User: The target is an antibiotic biosynthesis monooxygenase from Mycobacteriaceae, possibly one domain of it: MKLTFYVLSWSHPGMDDALVAYEDAVLGLVKEHDGQVVTRARSDGADGRPLEIQLFEWVSQTAMDGYMSDPRRSWLLAHPI

The starting 87-residue minibinder is: MDYITKFKDYFEEDGEPPDFYTIFINLDKLDPGPYIPPFNSDDPDEKLKEFKESLKILIKKLEEKGGDKKIIDWLKDDLENDVLKLV

Computed backbone of the complex, before any changes:
Amino acid sequence: MKLTFYVLSWSHPGMDDALVAYEDAVLGLVKEHDGQVVTRARSDGADGRPLEIQLFEWVSQTAMDGYMSDPRRSWLLAHPI
Amino acid sequence: MDYITKFKDYFEEDGEPPDFYTIFINLDKLDPGPYIPPFNSDDPDEKLKEFKESLKILIKKLEEKGGDKKIIDWLKDDLENDVLKLV
Repeated sequence: MKLTFYVLSWSHPGMDDALVAYEDAVLGLVKEHDGQVVTRARSDGADGRPLEIQLFEWVSQTAMDGYMSDPRRSWLLAHPI
Repeated sequence: MDYITKFKDYFEEDGEPPDFYTIFINLDKLDPGPYIPPFNSDDPDEKLKEFKESLKILIKKLEEKGGDKKIIDWLKDDLENDVLKLV
């Protein structure tokens, strides 16, 4: 049962590059969990808008849950680049 | 609203909020059925156009379900200001 998500991401002021680097790293894990990044778009982050909008497809809820609970995501969040 | 998951709600228990905020919108819970436009263009300009069209569909579905107005306004502003580019 295929799942489709949009993901909207914001950074704290001054943290745009850190968000982009974090997303670069964690999106590398998506294929390992049988997911696909269909589209990754950058916005300008102005006036409260998100910095990134991403579209994902997952083969199942189990696959998405595996990605979301991958300890490498938590590790990368705790060790900002 | 079962179709929205916030990043903090998923990772909780941090003593400090993260420098990042993330919202997940589950299209299958929002409106079950064929949703994503059938696009797989290799042309970047066409891929961006298709993505923008998919966002217009998302906005329409959010409006039909009485979705979060702030999210709707953010998506509309991105389209109206023509600021989106592929990464």

Where do they meet?

Expert: The binder's second strand pairs with the target's strand from T4 to W10. Its helices cover target Y6, I53 and the loop around R49, and its tail runs along target R40 to S43. All structures and binding outcomes here are computed, not measured.

User: Binder D77 touches target R49, and binder L84 touches target S43. What happens to affinity with D77Q and L84R?

Expert: Predicted affinity falls. R84 hydrogen-bonds to the target backbone at A41, P50 and L51, but Q77 only grazes the target and binder W74 loses target R49 and P50. Disturbing that loop may outweigh the new bonds.

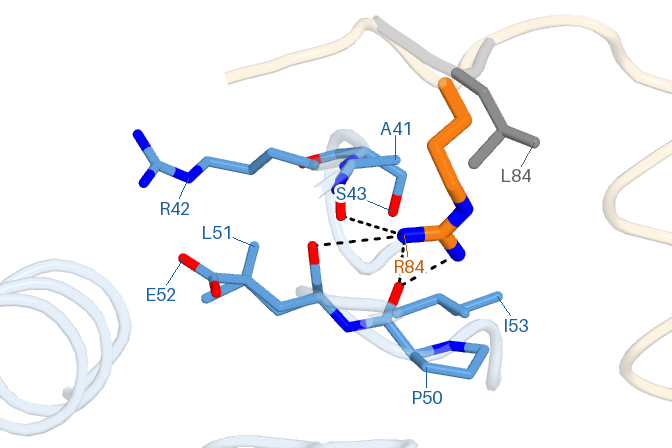
L84R near target A41, P50 and L51, with the old side chain gray, the new one orange and target residues blue. Here and below, any dashes link polar atoms that lie close in one sampled model; the discussion ignores those that don't recur across predictions.

User: Binder N26 rests on target F5, and binder L27 pairs with target T4. Are N26L and L27F worth keeping?

Expert: Not especially; predicted binding barely changes. Both contacts persist and F27 reaches target Y6, so extra hydrophobic bulk seems to add little here.

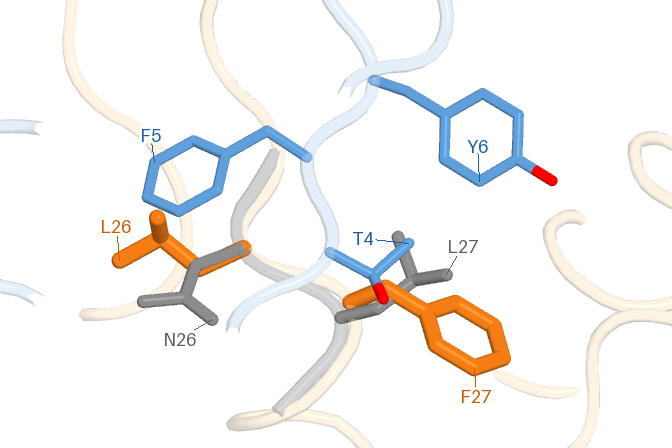
N26L and L27F beside target T4, F5 and Y6.

User: Binder K47 hydrogen-bonds to the backbone of target V38. Would K47R with L84I, at the target S43 contact, be preferred over the parent sequence?

Expert: No, neither is predicted to bind better. Arginine makes the same bond, while I84 only brushes target A41 and R42.

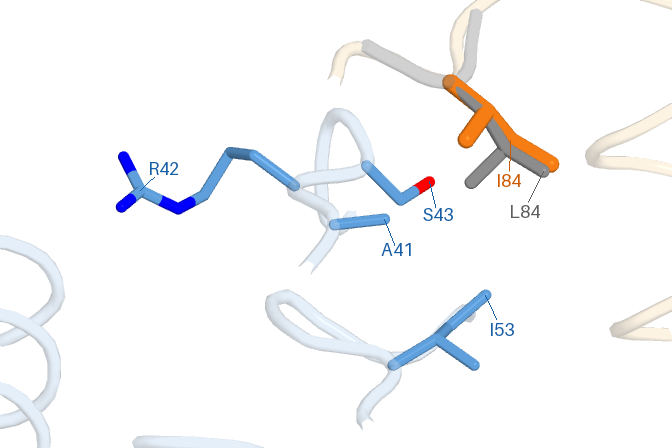
L84I near target A41, R42 and S43.

User: Binder Y10 has no steady contact. Does Y10F enhance binding when paired with K47F, at the bond to target V38?

Expert: No, modelled binding is unaltered. F10 meets target L77 and F47 meets target T39, perhaps offsetting the lost hydrogen bond.

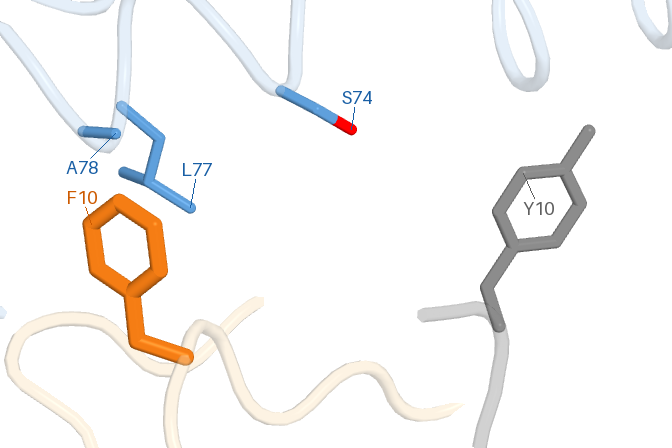
Y10F near target L77 and A78, with the old binder laid onto the new pose.

User: Quick question: do I25M, D28E and L84P improve binding? I25 pairs with target Y6, D28 touches target L3 and bonds to target T4's backbone, and L84 touches target S43.

Expert: No, predicted binding is worse. M25 adds packing on target Y6 and L8, E28 bonds to target T4 itself, and P84 makes little contact. Proline may distort the tail, but no mutation is isolated.

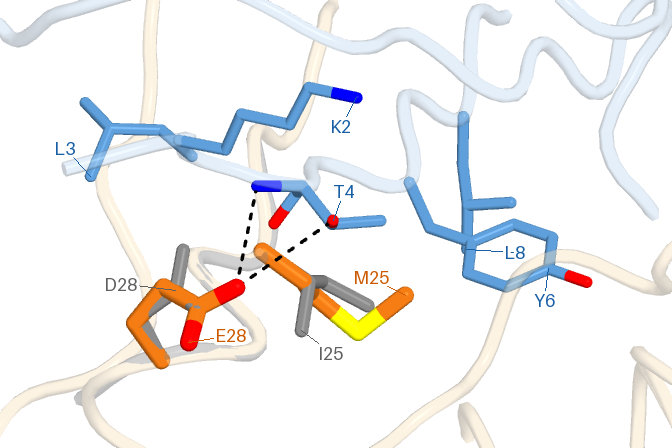
I25M and D28E along target L3, T4, Y6 and L8.

User: Binder D19 and I25 pair with target H12 and Y6. Binder D78 bonds to target S43 and R49, close to the like charge of target D44. Tell me whether D19E, I25V and D78E leave binding better or worse.

Expert: Neither; predicted binding is about equal. The backbone pairing survives. E78 keeps target S43 and trades the salt bridge and nearby like charge for packing on target R49, P50 and I53, possibly an even exchange.

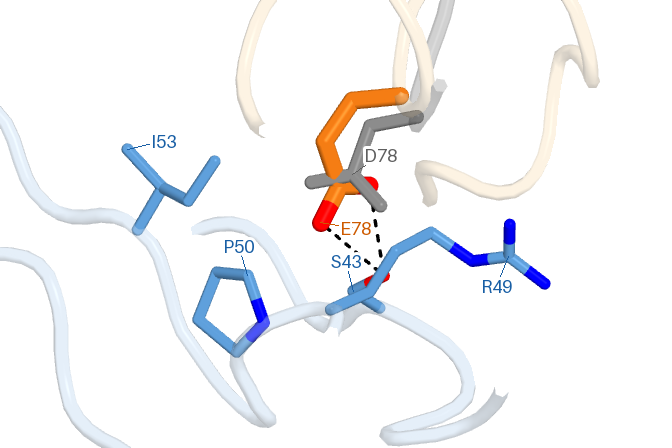
D78E among target S43, R49, P50 and I53.

User: What happens to affinity with Y10N and D28Q? Y10 lacks a steady contact, and D28 meets target L3 and T4.

Expert: Predicted affinity rises, making this the parent sequence. N10 merely grazes target L77, while Q28 keeps the bond to target T4's backbone and adds packing on that residue. A longer, neutral side chain may suit the spot beside target L3.

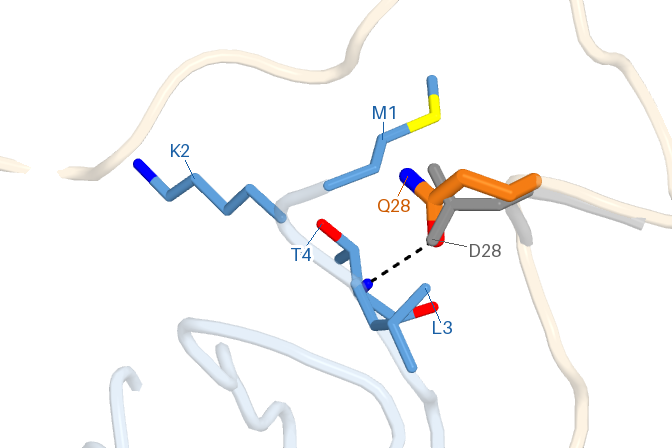
D28Q beside target L3 and T4.

User: Binder F20 nestles among target S11, A18, L19, Y22 and L77, and binder I23 pairs with target L8 and touches target W10. Are F20I and I23R worth keeping?

Expert: No, predicted binding declines. R23 keeps its contacts, but I20 reaches only target L19 and Y22, probably underfilling a largely hydrophobic pocket.

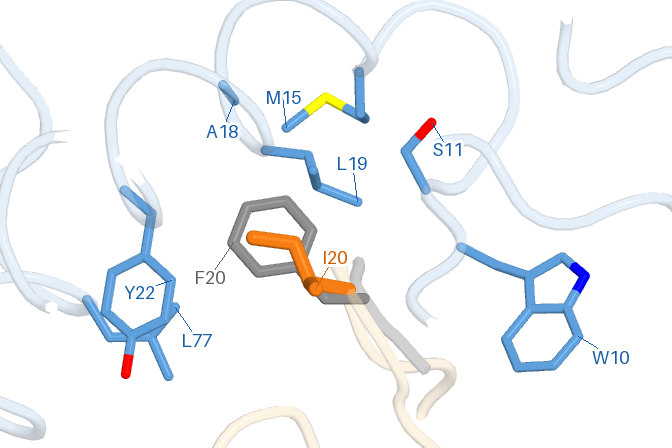
F20I among target A18, L19, Y22 and L77.

User: Binder Q28 meets target L3 and T4, binder W74 spans target W10 and G48 to P50, and binder V83 touches target D44. Would Q28Y, W74L and V83Q be preferred?

Expert: No, the parent sequence is predicted to bind better. Q83 still touches target D44, but Y28 gives up the hydrogen bond and L74 keeps only target G48. Leucine lacks both tryptophan's broad ring and its hydrogen-bond donor, which likely contributes.

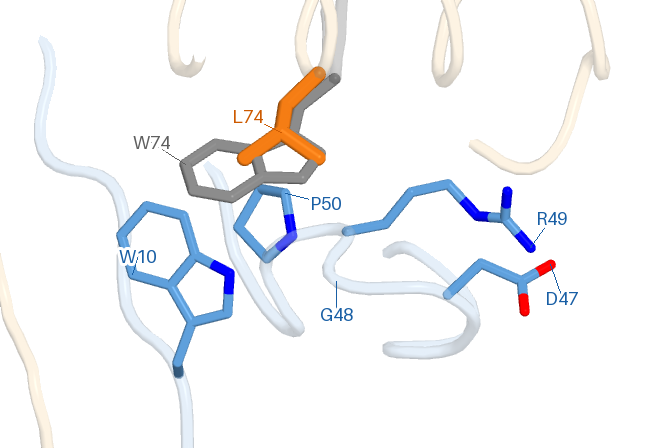
W74L near target W10, G48, R49 and P50.

User: Do D19E and D78E enhance binding without I25V? The aspartates meet target H12 and M15, and target S43 and R49, respectively.

Expert: No, computed binding is essentially unchanged. E19 loses target M15, and E78 again packs on target R49 and P50, perhaps just replacing the packing that binder W74 loses there.

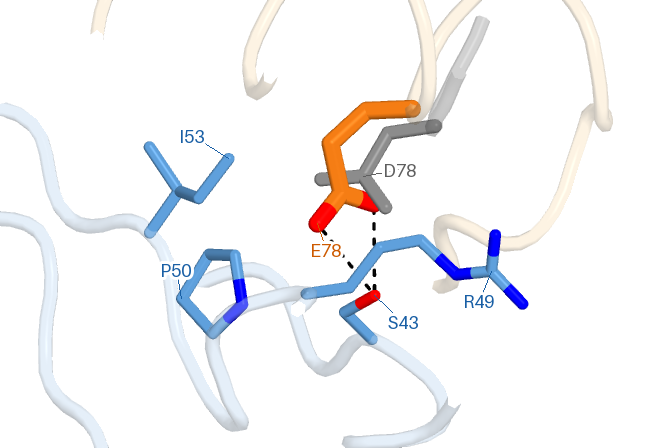
D78E beside target S43, R49, P50 and I53.

User: Binder F39 lies against target V38 and L55. Does F39I make it bind better?

Expert: Yes, predicted binding goes up, and F39I joins the parent sequence. I39 touches only target V38, while binder F11 gains target M15, A18 and L19. The smaller side chain may let the binder settle differently; local contacts alone don't explain the gain.

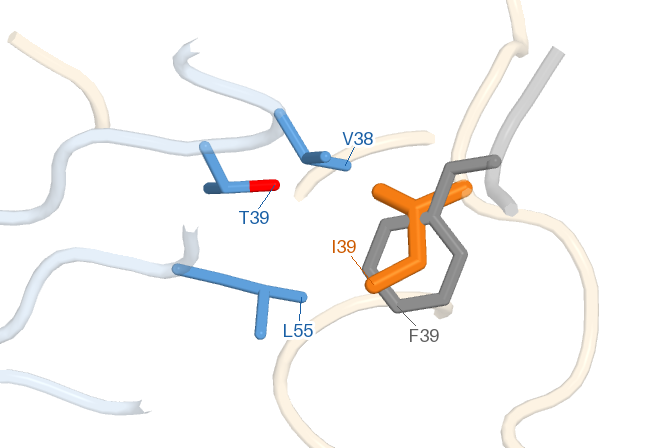
F39I near target V38, T39 and L55.

User: Binder F7 touches target M68, and binder D19 meets target H12 and M15. Do F7Y and D19P leave binding better or worse?

Expert: Worse, by prediction. Both keep those contacts, but binder F11 loses target M15 and A18. A rigid proline may shift the neighboring loop.

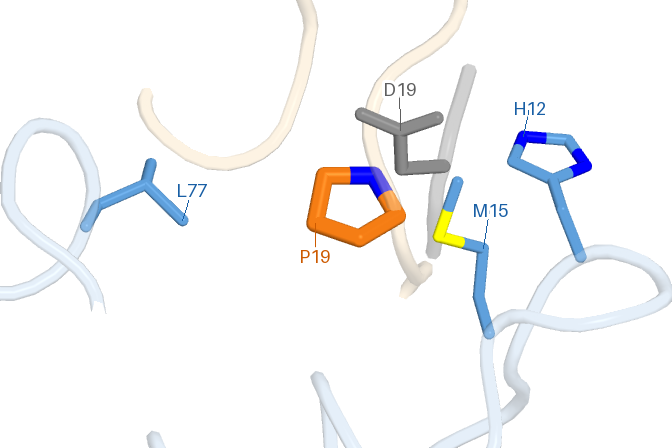
D19P near target H12, M15 and L77.

User: Binder D9 touches target L77, binder E12 touches target P80, and binder D78 bonds to target S43 and R49. What do D9G, E12L and D78S do to affinity?

Expert: Predicted affinity rises, and all three enter the parent sequence. G9 and S78 make little contact, but L12 adds a backbone bond to target L77 and binder D77 takes over the salt bridge to target R49. Removing acids near hydrophobic residues and target D44 may help, though the credit can't be divided.

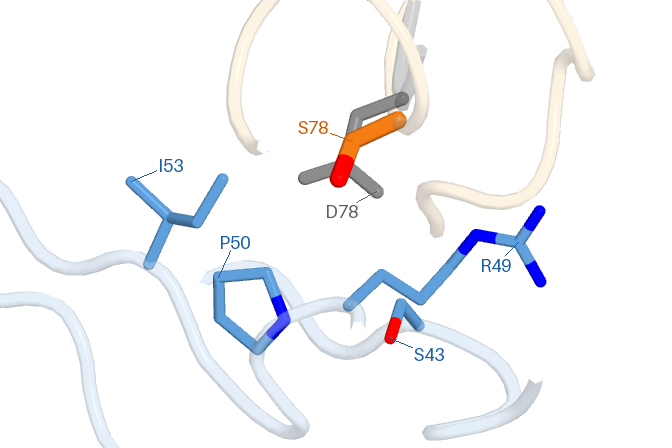
D78S near target S43, R49, P50 and I53.

User: Binder N10 grazes target L77, and binder K85 pairs with target R42. Are N10Y and K85D worth keeping?

Expert: Not especially; expected binding hardly moves. Both contacts persist, and D85 forms no salt bridge. Restoring tyrosine at no apparent cost hints that D28Q drove the earlier gain.

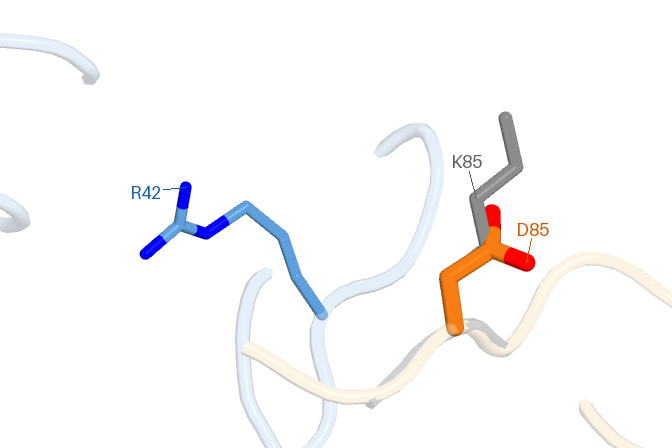
K85D beside target R42.

User: Would D19P alone, at the contact with target H12 and M15, be preferred?

Expert: No, the predictions favor the parent sequence. P19 keeps both contacts, but binder F11 loses target L19 and Y22, and binder L12 loses its bond to target L77. Proline again seems to unsettle that loop.

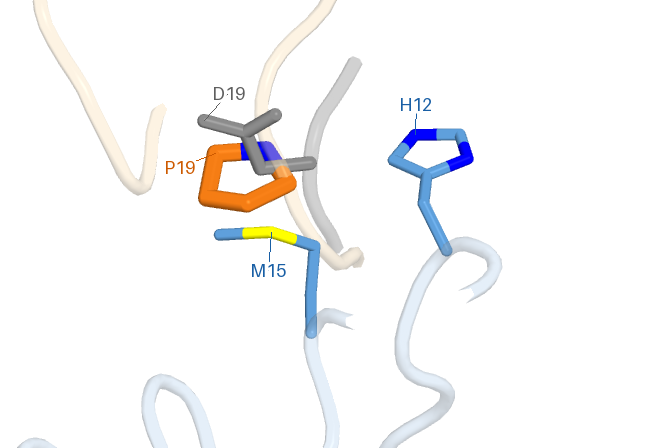
D19P beside target H12 and M15.

User: Binder I71 only brushes target L8. Does I71N enhance binding?

Expert: No, it reduces predicted binding. N71 has no steady contact, and binder W74 loses target P50. Isoleucine may support the binder's second helix in a way asparagine cannot.

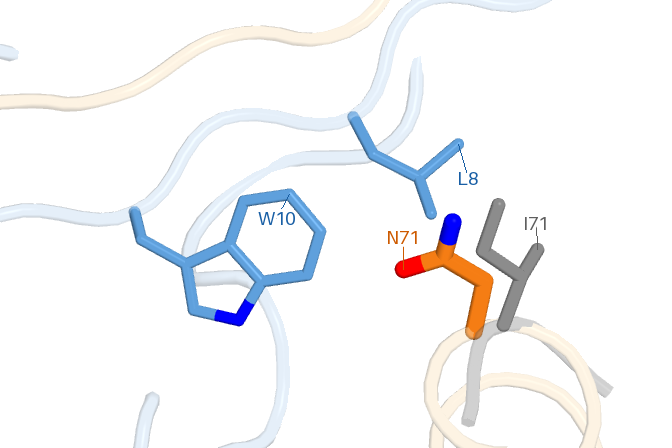
I71N near target L8 and W10.

User: Binder F51 covers target Y6, T39, A41 and I53, and binder K85 pairs with target R42. Do F51L and K85D improve binding?

Expert: No, modelled binding is worse. D85 keeps its pairing, but L51 reaches only target T39 and L55. Since K85D appeared harmless earlier, the missing ring is the likelier cause.

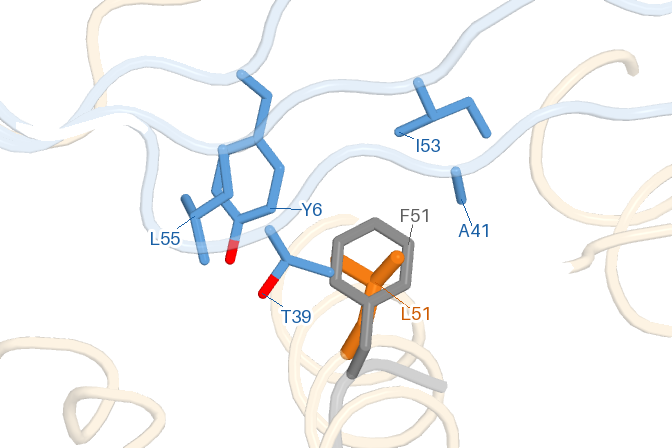
F51L among target Y6, T39, A41, I53 and L55.

User: Which sequence comes out best?

Expert: The one carrying D9G, Y10N, E12L, D28Q, F39I and D78S. It has a confidently modelled interface and is predicted to bind far better than the start: MDYITKFKGNFLEDGEPPDFYTIFINLQKLDPGPYIPPINSDDPDEKLKEFKESLKILIKKLEEKGGDKKIIDWLKDSLENDVLKLV

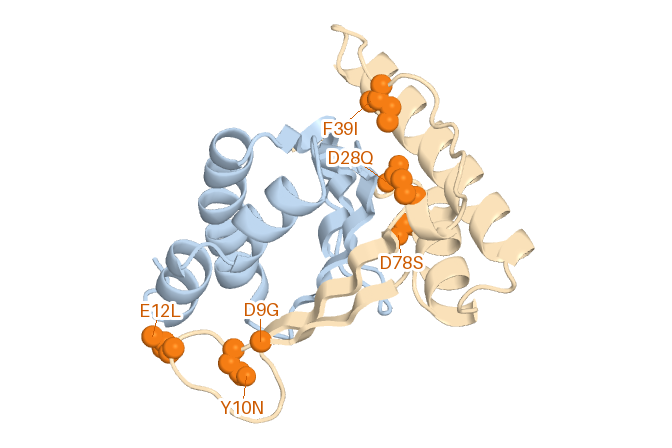
The final complex, with the target pale blue, the binder pale orange and side chains that differ from the start as orange spheres.

User: What does this target want from a binder?

Expert: The predictions favor backbone pairing from binder positions 19 to 27 along target H12 to T4, and from the tail along target R40 and R42. Large aromatics appear to carry the packing: binder F11 and F20 near target L19 and L77, F24 near target F5, F51 over target Y6 and I53, and W74 against target W10 and P50.

They also favor glutamine at binder position 28, isoleucine at 39 and 71, and the G9, L12 and S78 combination, with binder D77 facing target R49. They disfavor proline at 19 and asparagine at 71. Smaller side chains at 20, 51 or 74, and arginine or proline at 84, also look best avoided, though each appears only alongside other mutations.